# Mutating a minibinder against a clostridial CxxC motif-containing protein

The target is a CxxC motif-containing protein from Clostridia.

Target sequence: MIEKKTIICIGCPKGCSIKISHDGGSIQDISGYTCKKGLEYAQNELISPKRILTSTIKIKNGDPPLLPVKTKDAISKGKIFDCMKEICKIELQAPVALGTIVKSNIGGTGVDLVATNNISVKYAQLV

Starting binder sequence: SVDDEAIELVFEAAEEGDEQGIDDEEEIEEYAKKVVNEVREKFGGKLSAEMLAYLYEKLVIMLNQ

Predicted starting complex, target first:
Amino acid sequence: MIEKKTIICIGCPKGCSIKISHDGGSIQDISGYTCKKGLEYAQNELISPKRILTSTIKIKNGDPPLLPVKTKDAISKGKIFDCMKEICKIELQAPVALGTIVKSNIGGTGVDLVATNNISVKYAQLV
Amino acid sequence: SVDDEAIELVFEAAEEGDEQGIDDEEEIEEYAKKVVNEVREKFGGKLSAEMLAYLYEKLVIMLNQ
């Protein structure tokens, strides 16, 4: 079903009124913009795909030695590689608790990376 | 370090795979296996099996986006 939406561009001080025709996130037509910034704004606002990023990070002395993590909210698909670069550089020490913020503002997205499980110390010390 | 060099190569391969439009699950797995095998051979057994599995999983994650 074709839906029509009008948005006000905030990408330039003129505030162009942009008309968008779309079908479930597939853009059919965009009009009313006066500059490239307005076009890009409309495309990003309506069809910029977002995903929850799930991955793992290395855990020293962990059992298992990998901590499952996710972004707390969906992030822009275009930020996934930047987030993954940061994730690959992270190493934490066991134990780690579920819900721990592993990295705030991952990849500059404004979204936190959080632990999705508990990780215990590998071969816990005899005490 | 060898691990850091391997990670950089995998990111370069992920960018290349994204540019090629590799987005089918089967194509992604085949591409990721190819890349990880090439990385393993490049470093002549200096990369642990754990590191190779880590690299494979990261590459699959990046291509599935």

All structures here are computer models, and the effects on binding are predicted from their interfaces, not measured.

1. E15K with Y54F is predicted to be harmless, though no improvement, so the starting design remains the parent. On binder helix 1, Lys15 lies against target Phe81 as the glutamate did. On helix 3, Phe54 keeps the tyrosine's contacts with target Lys58 and Cys88 but loses Leu66. Binder Glu8 also gains a salt bridge to target Lys85, so small gains and losses may be cancelling.

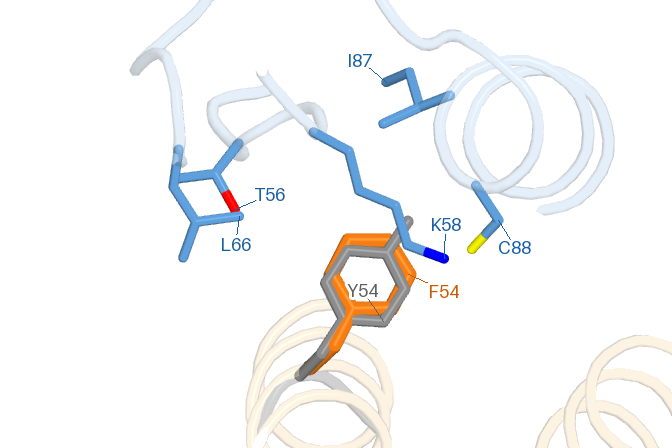
Y54F near target Thr56, Lys58, Leu66 and Cys88, with the old side chain gray, the new one orange and target residues blue. Dashes in these pictures mark polar contacts in a single prediction; some don't hold up in repeat predictions, and the text doesn't count them.

2. K58R and I61V together are predicted to be very harmful. In the parent, binder Lys58 hydrogen-bonds to Ser55 and Thr56 on a target strand and rests against Met84 and Cys88 on a target helix, while binder Ile61 touches Ser55 and Met84. The variant cannot be placed reliably. Arginine's broad tip may fit poorly between strand and helix, but the mutations are not separated.

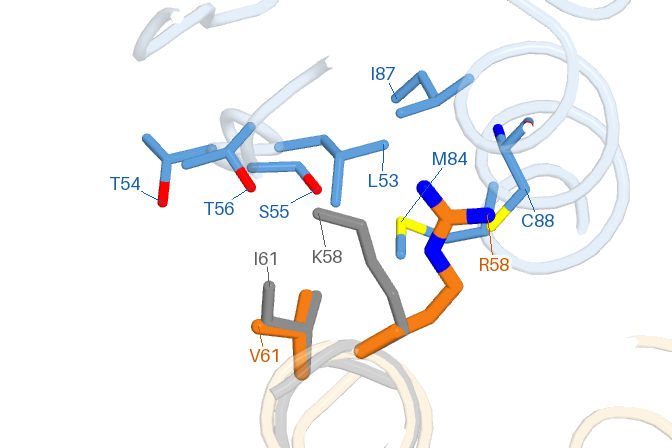
K58R and I61V, overlaid on the parent's pose, near target Ser55, Thr56, Met84 and Cys88.

3. The pairing of D18Y and E57R is also predicted to be very harmful. Binder Asp18 has no consistent target contact and Glu57 only grazes target Thr56, yet the variant has no dependable binding mode. The contacts do not explain this.

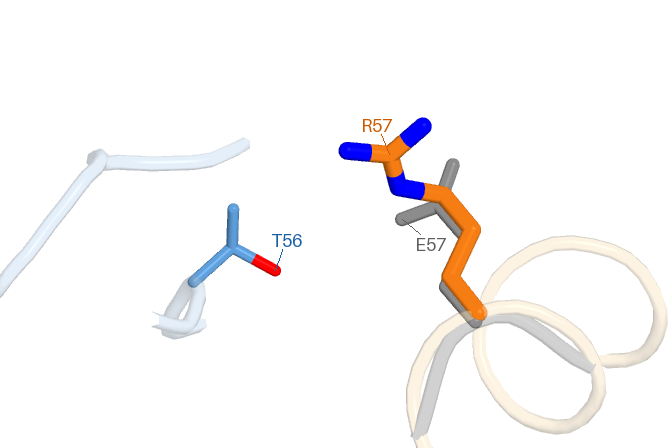
E57R, overlaid on the parent's pose, beside target Thr56.

4. On its own, Y54E is predicted to be severely harmful. The binder's tyrosine ring lies against target Lys58, Leu66 and Cys88, and with glutamate the modelled complex becomes uncertain. A nearby lysine might seem to invite an acid, but the site probably needs a broad, largely nonpolar surface, which a carboxylate cannot supply.

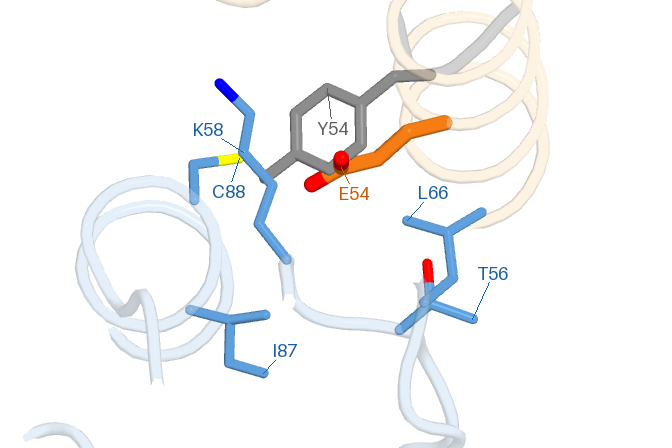
Y54E among target Thr56, Lys58, Leu66, Ile87 and Cys88.

5. Combining E15A, M51D and Y54S is predicted to be harmful, and no trustworthy pose emerges. The mutations shorten binder side chains that meet target Phe81, brush target Lys58 and cover the Leu66 patch, respectively. Given step 4, the missing ring at 54 is the natural suspect, although the others may contribute.

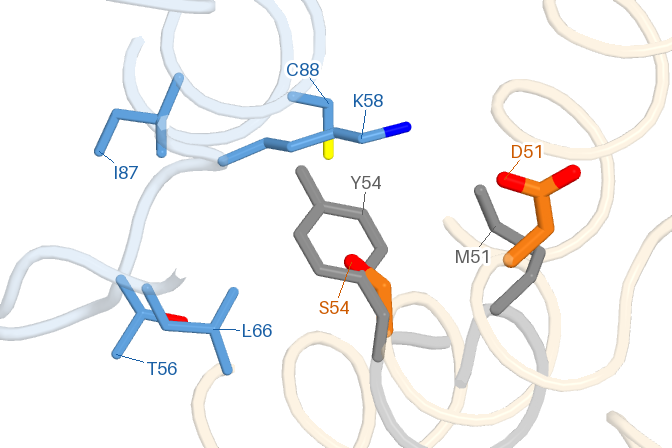
Y54S and M51D near target Lys58, Leu66 and Cys88.

6. I7V is predicted to be harmless but brings no gain, and the parent stays. Ile7, on binder helix 1, sits against target Cys88, which the shorter valine only just reaches. That extra methyl group apparently contributes little.

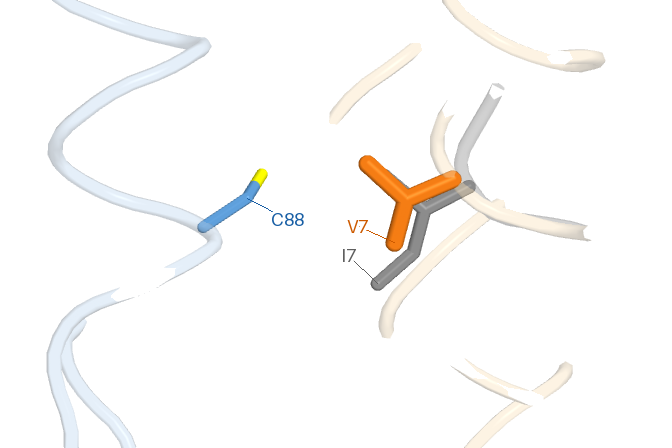
I7V beside target Cys88.

7. For M51E, Y54I and K58T together, the prediction is very harmful. Binder Met51 is peripheral, but Tyr54 and Lys58 provide much of helix 3's contact with the target, and the variant finds no convincing position. Short, beta-branched replacements probably lack the reach of the ring and the lysine, and they also suit a helix less well.

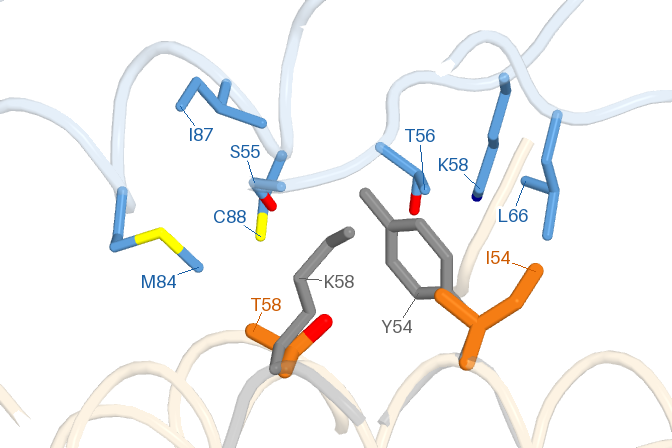
K58T and Y54I, overlaid on the parent's pose, near target Ser55, Thr56, Leu66 and Cys88.

8. Y56R with K58Q is predicted to be helpful, and this variant becomes the parent. Binder Gln58 gives up the lysine's bond to the backbone of target Thr56, but still hydrogen-bonds to Ser55 and Thr56 and touches Met84 and Cys88. A neutral amide can both donate and accept, and may be cheaper to bury than a charge. On helix 1, Ile7 now reaches target Lys89, and Glu8 lies against target Lys85 in a salt bridge. Binder position 56 makes no lasting contact with either side chain, but an indirect contribution cannot be excluded.

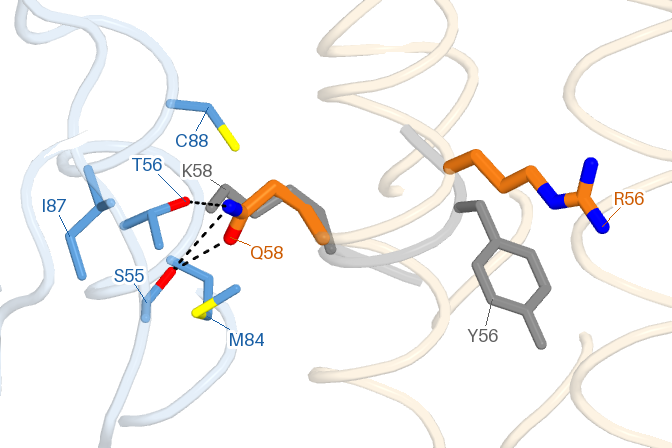
K58Q and Y56R, shown with target Ser55, Thr56, Met84 and Cys88.

9. Q58M alone is predicted to be harmful. Methionine preserves the contacts with target Met84 and Cys88 but loses the hydrogen bonds to Ser55 and Thr56. Binder Ile7 also leaves target Lys89, and Glu8 no longer nestles against Lys85. Since the side chains are similar in size, the polar tip seems to be what matters.

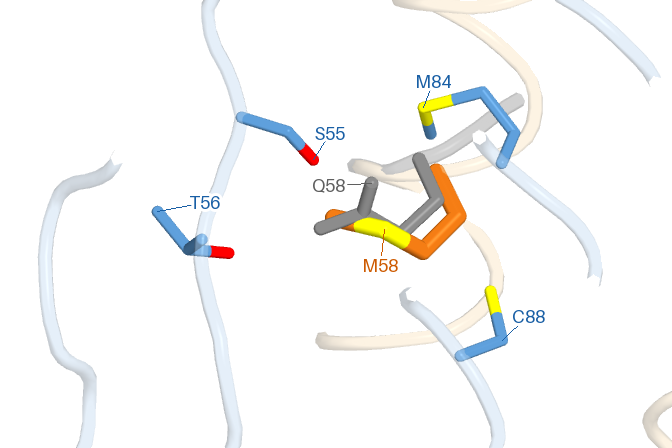
Q58M between target Ser55, Thr56, Met84 and Cys88.

10. D18S is predicted to be harmless, with no benefit, and is not kept. In this parent, binder Asp18 skims target Phe81, while serine makes no regular contact. There is little here to lose.

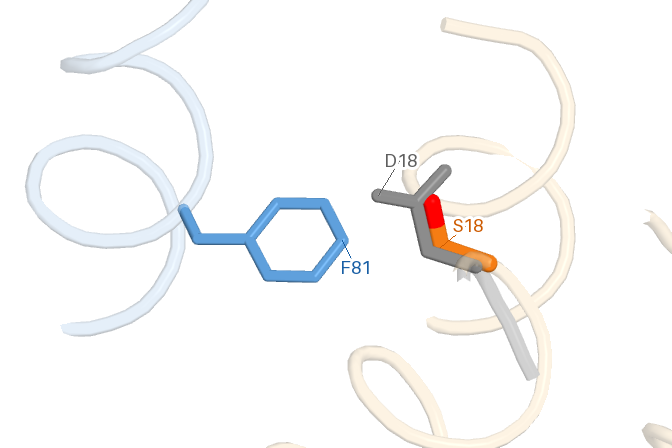
D18S near target Phe81.

11. I7F combined with Q58M is predicted to be very harmful. Binder Phe7 keeps target Cys88 but loses Lys89, and Met58 retains only Met84. Binder Glu8 parts from target Lys85 and Phe11 from target Phe81, which a new hydrogen bond from binder Glu57 to target Thr56 does not offset. The drop is larger than with Q58M alone, suggesting that a ring at 7 disturbs the seating of helix 1.

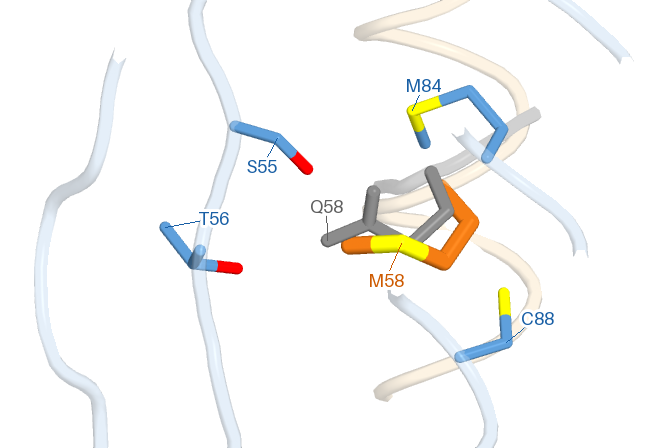
Q58M with target Ser55, Thr56, Met84 and Cys88.

12. Making I7F, E15Y and Y54L at once is predicted to be strongly harmful, and the binder's placement becomes unreliable. In this parent, binder Tyr54 hydrogen-bonds to the backbone of target Thr56 as well as covering Lys58, Leu66 and Cys88. Leucine offers neither hydroxyl nor flat ring. Still, Phe7 is already suspect, and the effect of a tyrosine facing target Phe81 is not isolated.

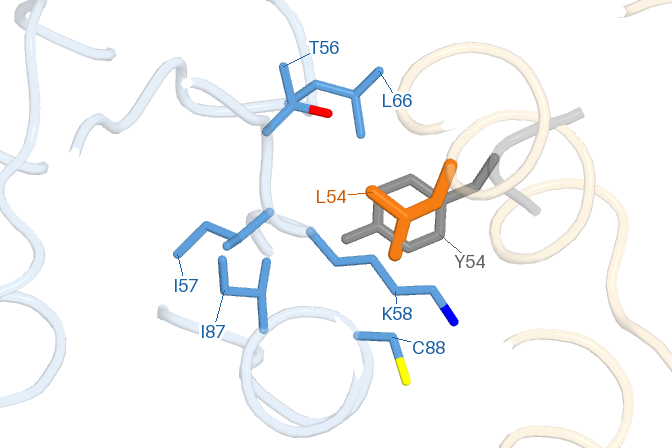
Y54L near target Thr56, Lys58, Leu66 and Cys88.

13. A49D with Y54F is predicted to be very harmful. Binder Phe54 keeps the ring's contacts and adds target Ile57, but cannot bond to the Thr56 backbone, and binder Glu8 loses its packing against target Lys85. Y54F was tolerated in step 1, where the parent showed no such hydrogen bond, so the hydroxyl may matter more now. Alternatively, Asp49, which stays clear of the target, may unsettle helix 3.

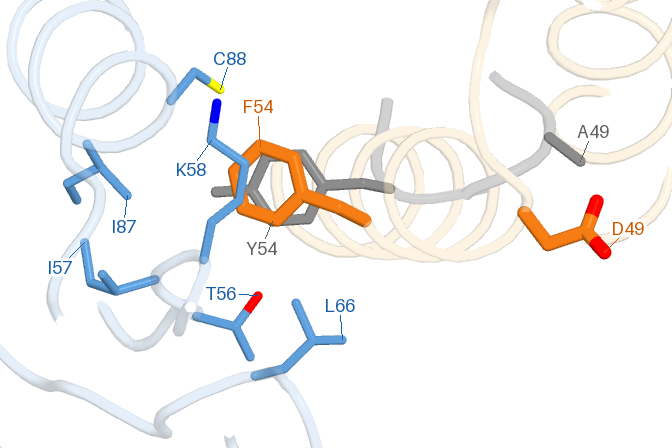
Y54F and A49D, shown with target Thr56, Ile57, Lys58, Leu66 and Cys88.

14. The combination of E8Y, A14K and Y54F is predicted to be severely harmful, leaving no well-defined complex. It removes the binder carboxylate that pairs with target Lys85 and Lys89, puts a long charged chain where Ala14 meets target Phe81, and again deletes the hydroxyl at 54. Any of these could be responsible.

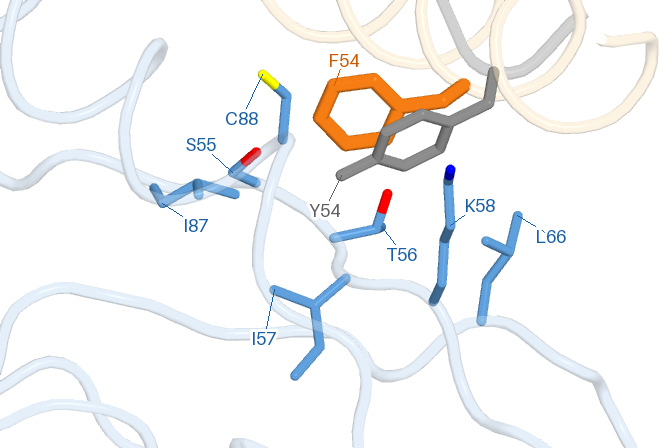
Y54F near target Thr56, Lys58, Leu66 and Cys88.

15. Together, I7V, V10A and E15K are predicted to be helpful, giving a new parent. Binder Val7, though smaller, adds target Lys85 to its contacts with Cys88 and Lys89, and binder Asp4 and Glu8 both settle against Lys89. Binder Lys15 keeps target Phe81, Ala14 loses it, and position 10 stays out of contact. Smaller side chains may let this end of helix 1 sit closer. I7V alone changed little in the starting design, however, so the credit belongs to the combination.

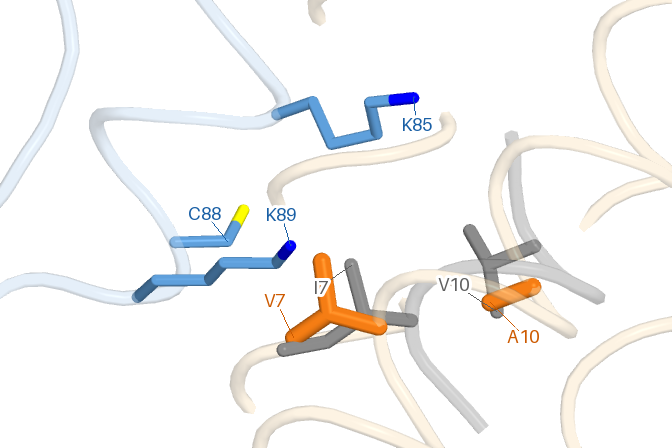
I7V and V10A, shown with target Lys85, Cys88 and Lys89.

16. The single mutation F11V is predicted to be helpful and is carried forward. Binder Phe11 spans target Phe81, Met84, Lys85 and Cys88, whereas valine touches only Phe81 and Lys85. In exchange, binder Ala14 and Asp18 come to rest against Phe81. The ring may have been propping helix 1 away from the target, so a residue with many contacts is not necessarily the best fit.

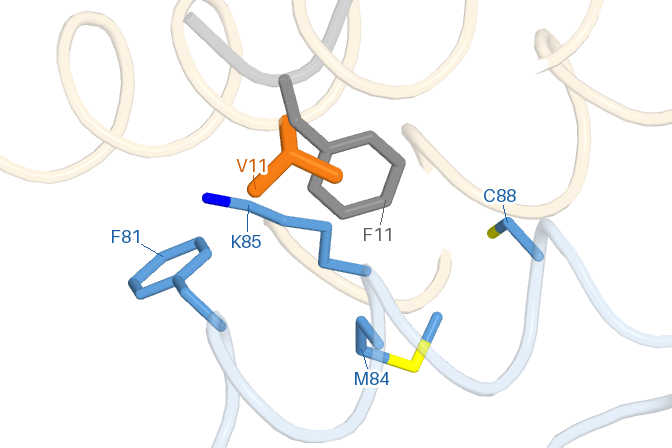
F11V facing target Phe81, Met84, Lys85 and Cys88.

17. V7I, Q58L and Q65E as a set are predicted to be very harmful, and the models yield no credible arrangement. Binder Leu58 cannot hydrogen-bond to target Ser55 and Thr56, echoing step 9. The variant also restores bulk beside target Cys88 and puts a charge where the binder's terminal Gln65 touches target Ile80, so the blame may be shared.

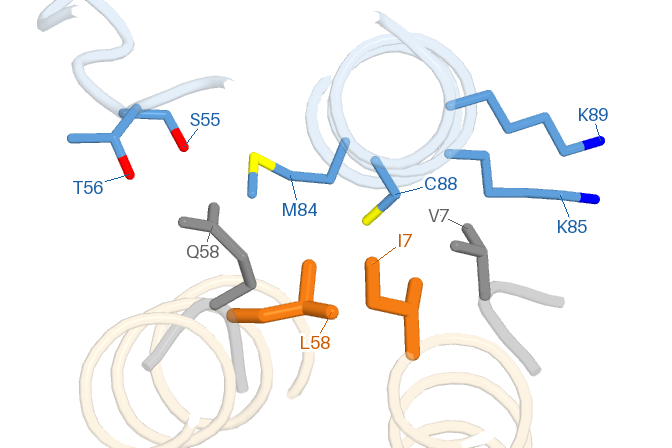
Q58L and V7I near target Ser55, Thr56, Lys85, Cys88 and Lys89.

18. Q58V with I61Q and M62E is likewise predicted to be very harmful, with the binder's position unresolved. In the parent, all of these residues touch target Met84, and Met62 also meets Phe81. The mutations reverse the chemistry, putting a nonpolar group by the hydroxyls of target Ser55 and Thr56 and polar groups over a hydrophobic patch, which probably suits neither surface.

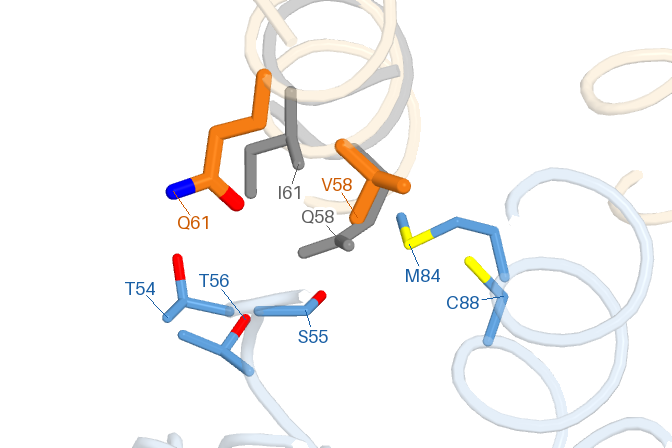
Q58V and I61Q, overlaid on the parent's pose, near target Ser55, Thr56 and Met84.

19. D18F with I61V is predicted to be harmless but no better, so the parent stands. Binder Phe18 touches target Phe81, as the aspartate already does. Binder Val61 keeps target Met84 but loses Ser55, and Gln58 shifts its hydrogen bond from the side chain of target Thr56 to its backbone. That valine is tolerated here points toward K58R as the problem in step 2, though the backgrounds differ.

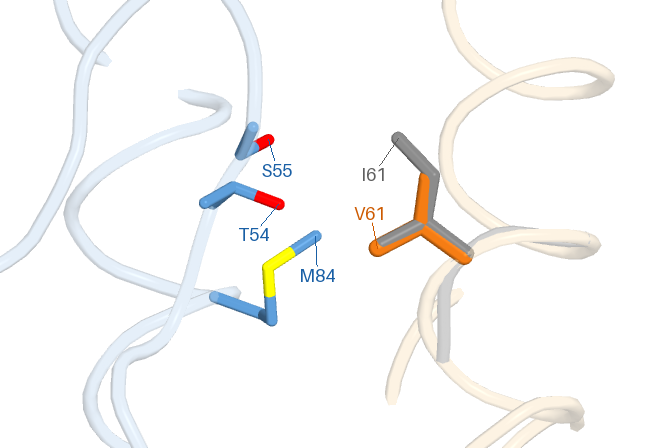
I61V near target Thr54, Ser55 and Met84.

The best design overall comes from step 16 and carries I7V, V10A, F11V, E15K, Y56R and K58Q. Its interface is modelled with confidence, and it is predicted to bind far better than the starting design.

Final binder sequence: SVDDEAVELAVEAAKEGDEQGIDDEEEIEEYAKKVVNEVREKFGGKLSAEMLAYLREQLVIMLNQ

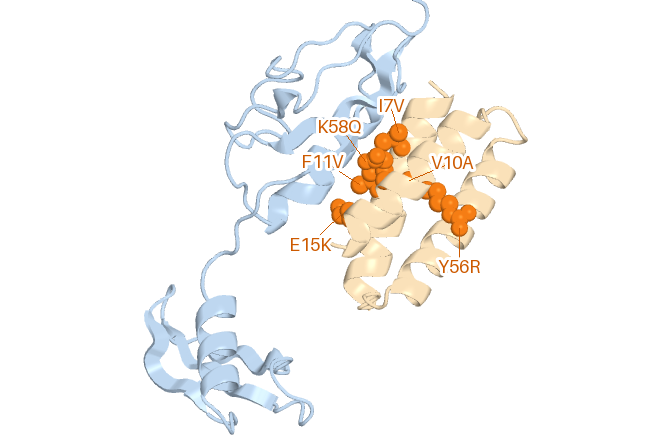
The whole final complex, with the target pale blue, the binder pale orange and side chains that differ from the start as orange spheres.

Against this target, the predictions favor a binder whose helix 3 reaches both the strand around target Thr56 and the neighboring helix. Binder position 54 does best as tyrosine, with its ring against target Lys58, Leu66 and Cys88 and a hydrogen bond to the Thr56 backbone. Binder position 58 favors glutamine, whose polar tip meets target Ser55 and Thr56 while its stem lies over Met84 and Cys88. Hydrophobic residues at binder 61 and 62 cover target Met84, with 62 also reaching Phe81, and binder Gln65 rests against target Ile80.

On helix 1, the predictions favor compact side chains facing the target helix: valine at 7 and 11, with alanine retained at 14. Binder Glu8 complements target Lys85 and Lys89, with Asp4 alongside, while binder 15 and 18, next to target Phe81, look more permissive. The changes to avoid are a nonaromatic residue at 54, a nonpolar one at 58 and a ring at 7 or 11. Polar residues at 61 and 62 also look unfavorable, though they appear only in combination.